# Side-chain swaps in a minibinder against *Marinomonas* adenylyl-sulfate kinase

An arginine stands out at this site: it sits on a target helix with an aspartate and a lysine close by, so a binder meets both signs of charge within a small area. The target was adenylyl-sulfate kinase from *Marinomonas*, an enzyme that uses ATP to phosphorylate adenylyl sulfate. The binder was a 66-residue minibinder with three helices.

Target sequence: MTPCIWITGLSASGKSTFAQALKEKLDKQSVSSYILDGDELRKGLCSDLSLTPEDRSENIRRMAHVAKIVSNTGTIPICAIISPYINDRENARKLFEESNFIEIYLSTKIEVCAARDPKGLYMKAKQGKIKGMTGIDAPYEAPINPELTFDTAIEELDEMVNQLLEVLLRKKQLSTNTNAGALNHIL

Starting binder sequence: MLSADFKDPEREKEFRERYKKLLKKYIEGGGLTPEEEEVFDILEALAEQGAASFYIDDEYFNFLPK

Predicted complex (target, then binder):
Amino acid sequence: MTPCIWITGLSASGKSTFAQALKEKLDKQSVSSYILDGDELRKGLCSDLSLTPEDRSENIRRMAHVAKIVSNTGTIPICAIISPYINDRENARKLFEESNFIEIYLSTKIEVCAARDPKGLYMKAKQGKIKGMTGIDAPYEAPINPELTFDTAIEELDEMVNQLLEVLLRKKQLSTNTNAGALNHIL
Amino acid sequence: MLSADFKDPEREKEFRERYKKLLKKYIEGGGLTPEEEEVFDILEALAEQGAASFYIDDEYFNFLPK
């Protein structure tokens, strides 16, 4: 079972950018990984789900179970999703052995995320055209004990990815005495 | 924001009917208009957020297929 990488943070905090940079570095090391993006799941696997709160938590639950299946194939699942509630993220964590769930908190403040605004959602919310944005009309519950916390306004992408790779190597060494795994060649 | 619009049974019913039509068009590959695509992307982004409910204004509501 490979580690699951779970990236949480506000809209426009850099979750997809981090996920893609991680995948590119893993690809260069011939380490198999797969990005699970919440937007893509809702357009396919979760297209039967309505917009109720219960169905939003169900979306998270389905992503976590897909990630577990992917992990059991020897591929590192990379989950990039806002996932604003501690309970939903902890339920996802419970699917994995202790060393095999790596929570990455992108703590970038809402003011920075709103200035980036790549989808125009923060501007639409400011204009009153939409409501329901996490961090504006709904809470974001910061992780209690994330494995890593990054502020994408301050930290360089390559350095953030390198820190994650160090964590992955360390957890591999602590969890087993077995022969070389997928991560033994990193660093 | 827990919008009176979604506490109004008639508006909520109309939203659900129009959203079902939009989703059906998307799944069947029939192509969305630019306006339908915009409101679809907004609703999908709102679905990821943490609010108990959401609001879209009348302009976006009217992008939904009748």

The arginine is target R42, with D39 and K43 as its charged neighbours. Around them lie a loop running from S47 to T52, a strand edge at I81 and I82, and a second loop from G128 to T134 that carries K129 and K131. In the starting model, binder E44 formed a salt bridge with target R42, and binder E48 packed on target I81 and I82. Binder Q49, G50 and A51 made hydrogen bonds through their backbones, while binder Y55 and D57 lay along the lysine-bearing loop.

Structures and binding outcomes alike were computed from predicted interfaces; none has been measured. Each variant below was compared with the running best at that point.

## I56→M

The outcome of I56→M for engagement of the target was predicted to be a large loss, so the starting design remained the running best. Binder I56 sits in the loop before the third helix and only grazed target K129 and I130. With methionine there, the model gave no placement clear enough to read contacts from. Since the isoleucine hardly touched the target, the contacts do not explain the size of the loss.

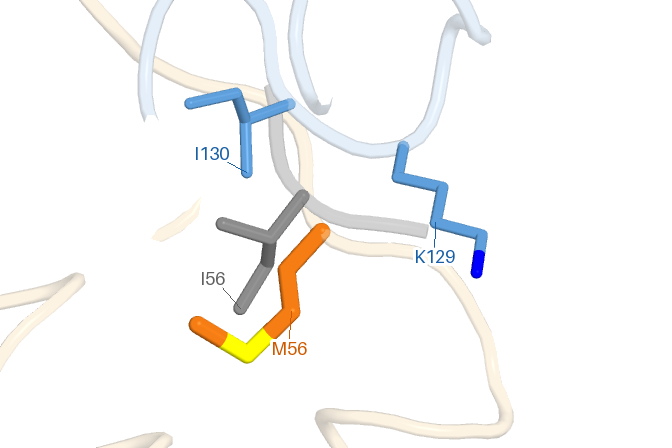
Close-up of I56→M, with the old side chain in gray, the new one in orange and target residues K129 and I130 in blue. Dashes in these pictures mark polar contacts in a single prediction; the text goes by what most predictions agree on, which may be fewer bonds.

## S3→E, R16→N and L23→N

Basically, S3→E, R16→N and L23→N together were predicted to push binding upward, and all three were carried forward. On the first binder helix, L23 had packed on target S47; N23 instead hydrogen-bonded to the backbone of target R42. R16 had made no steady contact, whereas N16 packed on target S50 and bonded to the backbone of L51. E3 still touched nothing steadily. Small polar side chains probably suited this exposed target backbone, though the three swaps were not separated.

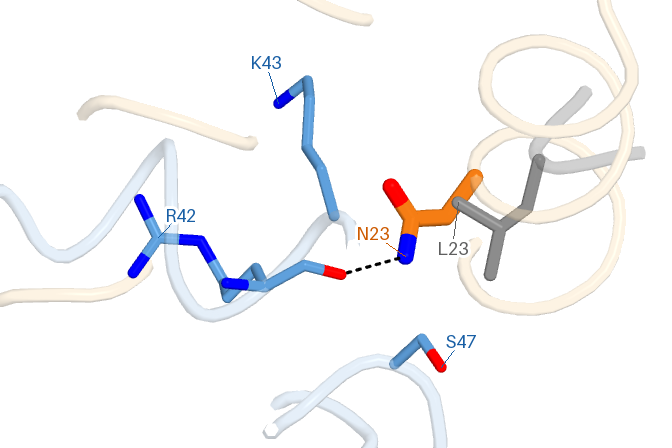
Close-up of L23→N, showing target residues R42, K43 and S47.

## F6→W, F15→R and Q49→W

Introducing F6→W, F15→R and Q49→W into the binder was predicted to lower its affinity for the target, and the running best stood. Binder Q49, in the loop after helix 2, had bonded to target R56 through its backbone and to T134 through its side chain. W49 lost those bonds and packed on target I82, L121, G132 and M133. R15 gave up the contact F15 had made with target L51, while W6 kept K131 and added G132. The lost polar bonds may have outweighed the added aromatic surface.

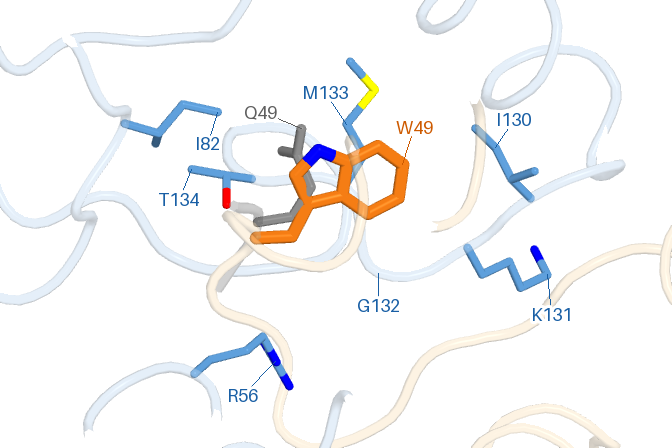
Close-up of Q49→W, showing target residues R56, I82, I130, K131, G132, M133 and T134.

## N16→Y, N23→Y and F54→W

The outcome of N16→Y, N23→Y and F54→W for engagement of the target was predicted to be a loss, and none was kept. Y16 barely met target T52, losing N16's contact with S50 and its bond to the backbone of L51. Y23 kept the bond to the backbone of target R42 and also packed on R42 and S47. W54 held target L51 but lost R56 and G132. The bulkier side chains plausibly fitted less well overall, although the share of each is unknown.

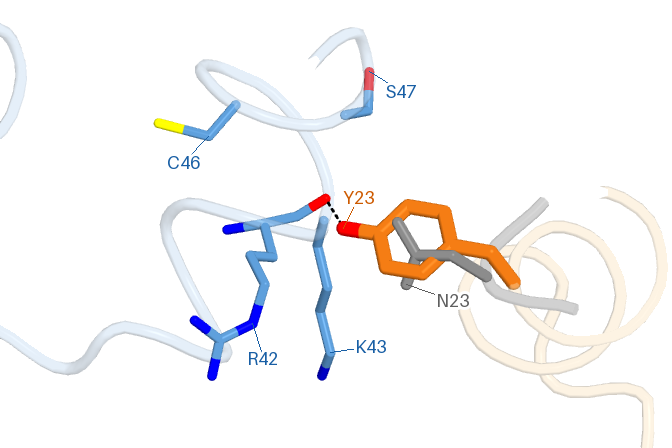
Close-up of N23→Y, showing target residues R42, K43, C46 and S47.

## A51→M

Basically, A51→M was predicted to push binding sharply downward, so A51 stayed. This binder loop residue had bonded through its backbone to target R56 and packed on target G132. M51 kept the bond but lost the packing. Nearby, binder E48 left target I81 and the backbone of I82 for a salt bridge with target K119. The longer side chain probably needed more room than this spot offered.

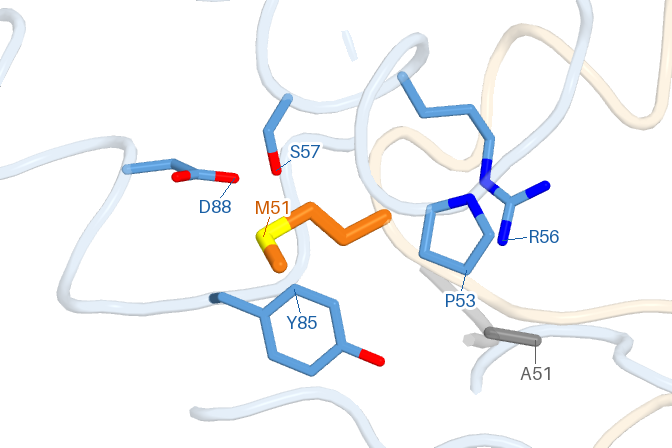
Close-up of A51→M, with the old binder laid onto the new pose and target residues P53, R56, S57, Y85 and D88 shown.

## I27→A, E48→M and I56→V

Introducing I27→A, E48→M and I56→V into the binder was predicted to lower its affinity for the target by a large margin, and the running best was unchanged. A27 still packed on target K43, and V56 grazed K129 and I130 as I56 had. The clearest change was on helix 2: E48 had bonded to the backbone of target I82, whereas M48 only packed on G38 and I81. Losing that polar bond may have contributed, but the three swaps came together.

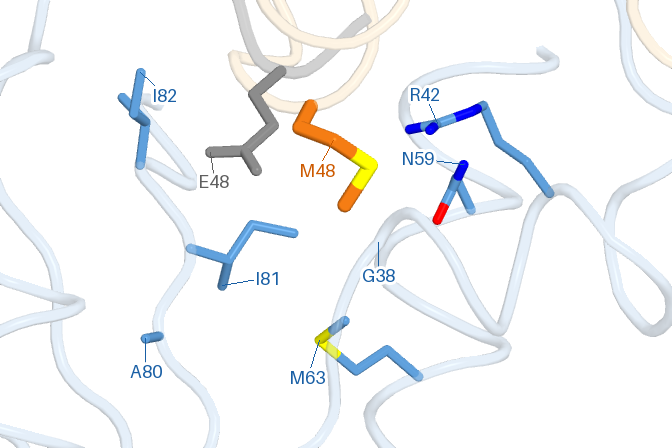
Close-up of E48→M, showing target residues G38, R42, N59, M63, A80, I81 and I82.

## I27→W, A51→Y and F54→D

The outcome of I27→W, A51→Y and F54→D for engagement of the target was predicted to be a large loss, leaving the running best in place. I27 had packed on target K43, A51 on G132, and F54 on L51, R56 and G132. None of the new side chains had a reliably modelled position, so no replacement contacts can be described. Bulk at 51 and a charge in place of the greasy F54 are both plausible causes.

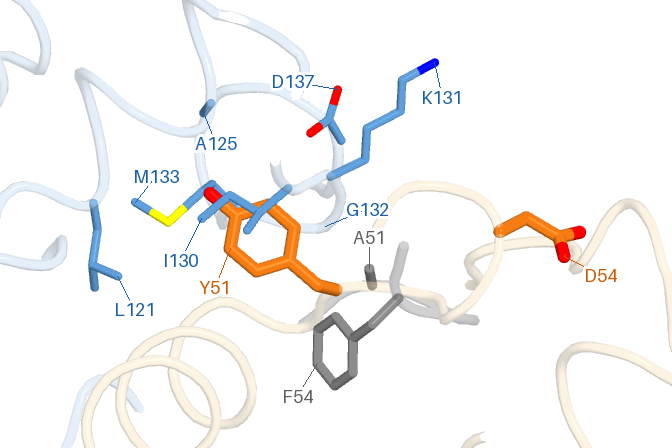
Close-up of A51→Y and F54→D, with the variant laid onto the earlier design's pose and target residues L121, A125, I130, K131, G132, M133 and D137 shown.

## Y26→F, A51→M and F54→Y

Basically, Y26→F, A51→M and F54→Y were predicted to push binding far downward, and none was adopted. F26 kept the packing on target K43. M51 packed on target G132 and M133 but lost its backbone bond to R56. Y54 only brushed L51, R56 and K131, where F54 had packed firmly on L51, R56 and G132. A51→M had already been predicted to be costly alone, so it probably accounts for part of this loss.

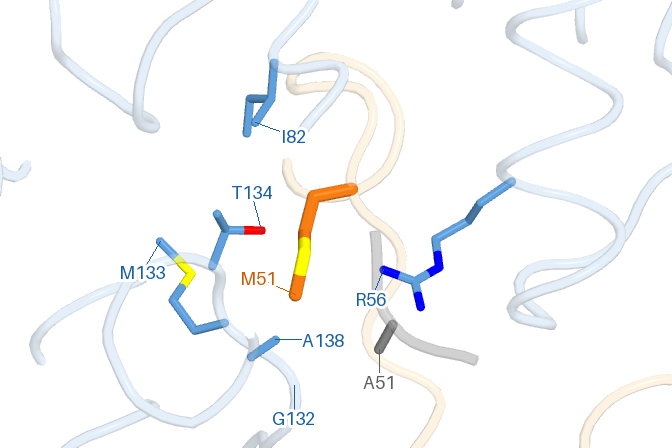
Close-up of A51→M, with the old binder laid onto the new pose and target residues R56, I82, G132, M133, T134 and A138 shown.

## F6→Y, A52→P and K66→R

Introducing F6→Y, A52→P and K66→R into the binder was predicted to raise its affinity for the target, and all three joined the running best. The contacts do not show why. Y6 lost the packing F6 had made on target K131, P52 skimmed target P53 and R56 just as A52 had, and position 66 touched nothing steadily before or after. The salt bridge between binder E44 and target R42 also disappeared.

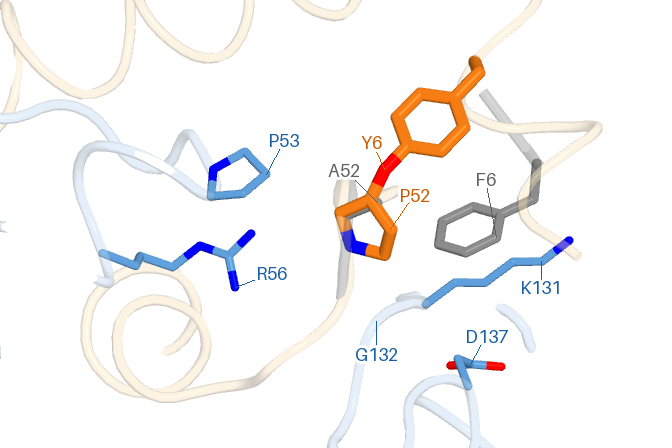
Close-up of A52→P and F6→Y, showing target residues P53, R56, K131, G132 and D137.

## K20→T, I56→M and D57→V

The outcome of K20→T, I56→M and D57→V for engagement of the target was predicted to be a large loss, and the running best held. On helix 1, K20 had bonded to the backbone of target D48 and packed on S50; the shorter T20 only grazed S50. V57 kept D57's packing and backbone bond with target K129, and M56 touched the target as lightly as I56. I56→M had been predicted to be harmful by itself, so it probably contributed here.

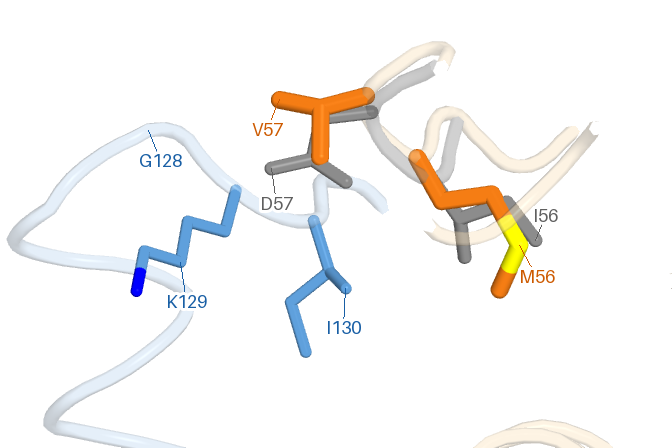
Close-up of D57→V and I56→M, showing target residues G128, K129 and I130.

## F54→H, Y55→K and I56→V

Basically, F54→H, Y55→K and I56→V were predicted to push binding far downward, so this binder loop stayed as it was. F54 had packed on target L51, R56 and G132. Y55 had lain against K129, I130 and K131, with a backbone bond to K131. All three new residues were placed too uncertainly to read. A lysine facing two target lysines would be expected to repel them, which may be part of the cause.

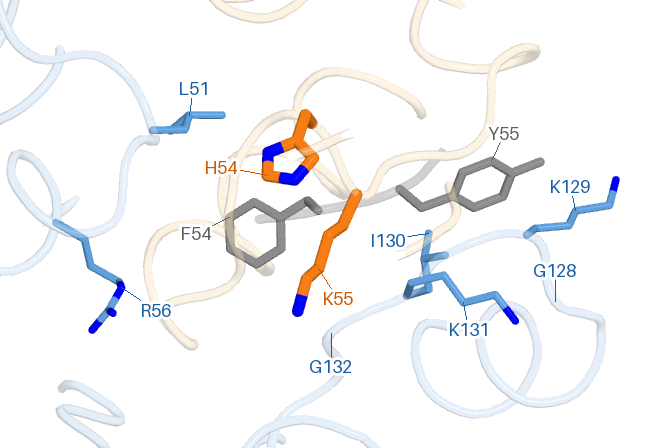
Close-up of Y55→K and F54→H, showing target residues L51, R56, G128, K129, I130, K131 and G132.

## E12→Q

Introducing E12→Q into the binder was predicted to raise its affinity for the target, and the swap was carried forward. Position 12, on the first helix, had no steady target contact with either residue, so any effect was indirect. Elsewhere, binder E3 and Y6 now packed on target K131, and N16 on L51, while Q49 lost its bond to the side chain of T134. Why removing one negative charge should bring these shifts is not clear from the contacts.

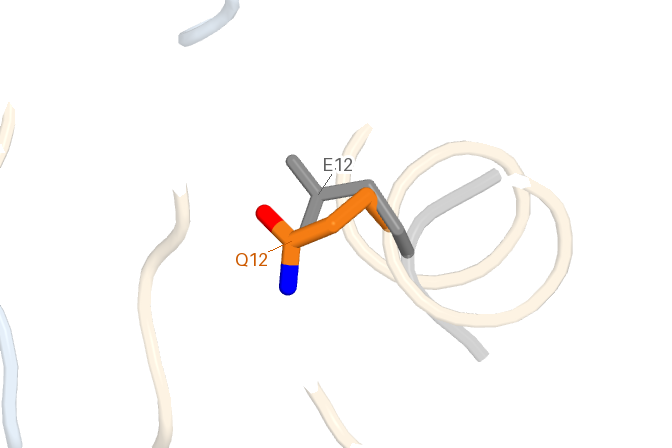
Close-up of E12→Q, where no target residue is close enough to be drawn.

## E3→A, Y6→F and L43→R

The outcome of E3→A, Y6→F and L43→R for engagement of the target was predicted to be a large loss, and the running best was retained. E3 had formed a salt bridge with target K131; A3 could not, and only skimmed D137, A138 and P139. F6 still packed on K131. R43 kept L43's packing on target L51 and added a bond to the backbone of L49, yet N16 lost its contacts with S50 and L51. The missing salt bridge may have mattered, but no single swap can be blamed.

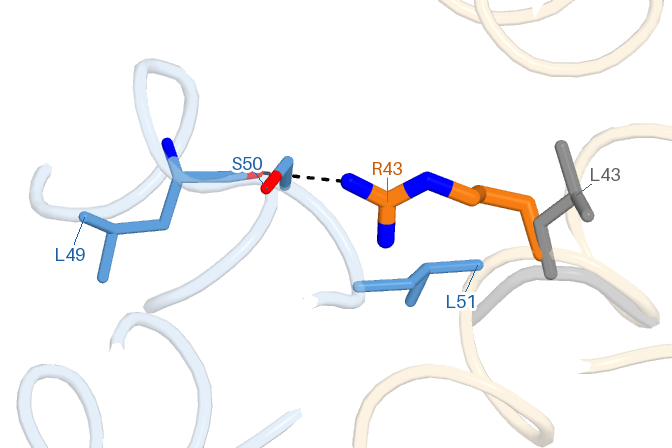
Close-up of L43→R, showing target residues L49, S50 and L51.

## K20→R, Y26→Q and G50→L

Basically, K20→R, Y26→Q and G50→L were predicted to push binding far downward, and all three were dropped. L50 packed on target R56, I60, P84 and Y85, but its backbone no longer bonded to T134, and neighbouring Q49 lost its backbone bond to R56. R20 kept S50 without the bond to the backbone of D48, and Q26 barely reached K43. A side chain where glycine had none may have disturbed the loop, despite the added contacts.

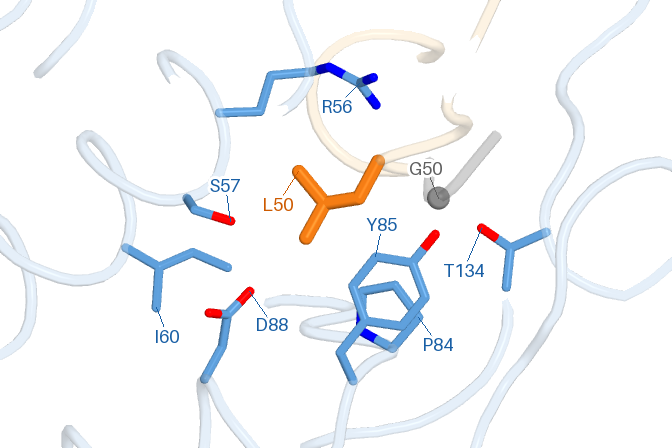
Close-up of G50→L, showing target residues R56, S57, I60, P84, Y85, D88 and T134.

## N16→Y, Q49→D and E59→D

Introducing N16→Y, Q49→D and E59→D into the binder was predicted to lower its affinity for the target by a large margin, and the running best was kept. Q49 had bonded to target R56 through its backbone and to the backbone of T134 through its side chain, and had packed on M133. D49 lost all of these and packed on I82. Y16 held L51 and T52 but lost its side-chain bonds to their backbones. Position 59 touched nothing steadily either way. The shorter, charged D49 was probably a poor stand-in for Q49.

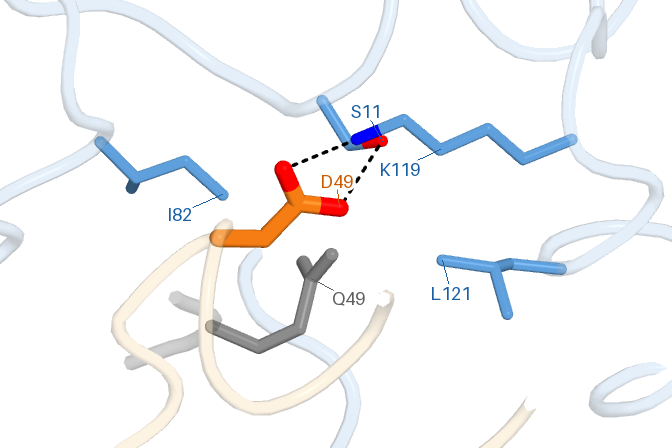
Close-up of Q49→D, with the old binder laid onto the new pose and target residues S11, I82, K119 and L121 shown.

## The best design

The overall best was the design completed by E12→Q. It also carried S3→E, F6→Y, R16→N, L23→N, A52→P and K66→R, and was predicted to bind far better than the start.

Final binder sequence: MLEADYKDPERQKEFNERYKKLNKKYIEGGGLTPEEEEVFDILEALAEQGAPSFYIDDEYFNFLPR

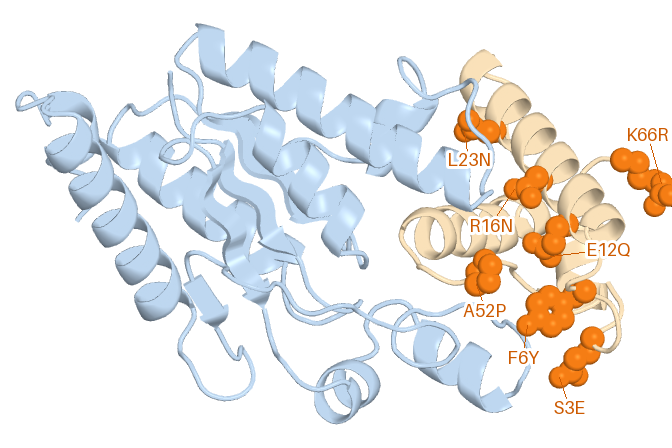
The whole final complex, with the target in pale blue, the binder in pale orange and the side chains that differ from the start as orange spheres.

## What this target wants from a binder

The predictions favor a first helix with polar side chains facing the target's 47–52 loop. N16 and N23 bonded to the backbones of L51 and T52 and of R42, respectively, and K20 to that of D48. Tyrosine at 16 featured in two losing variants, once beside tyrosine at 23, so bulk there looks risky, though it was never tested alone.

On the second helix, E48 suited the backbone of target I82. In the loop that follows, Q49 appeared to need an uncharged polar side chain: both tryptophan and aspartate forfeited its bonds to R56 and T134, always alongside other swaps. A51 is the firmest case for a small residue, since methionine alone was predicted to be costly. G50 probably should stay glycine.

Farther along, F54 favored an uncharged aromatic packed on target L51, R56 and G132, yet tryptophan, tyrosine and histidine there all belonged to losing variants, so phenylalanine is the safest choice. Y55 suited the lysine-bearing loop, where added positive charge is best avoided. I56 should be kept, although its few target contacts do not say why. Finally, an acidic residue at position 3 can pair with target K131, a modest lead rather than a proven requirement.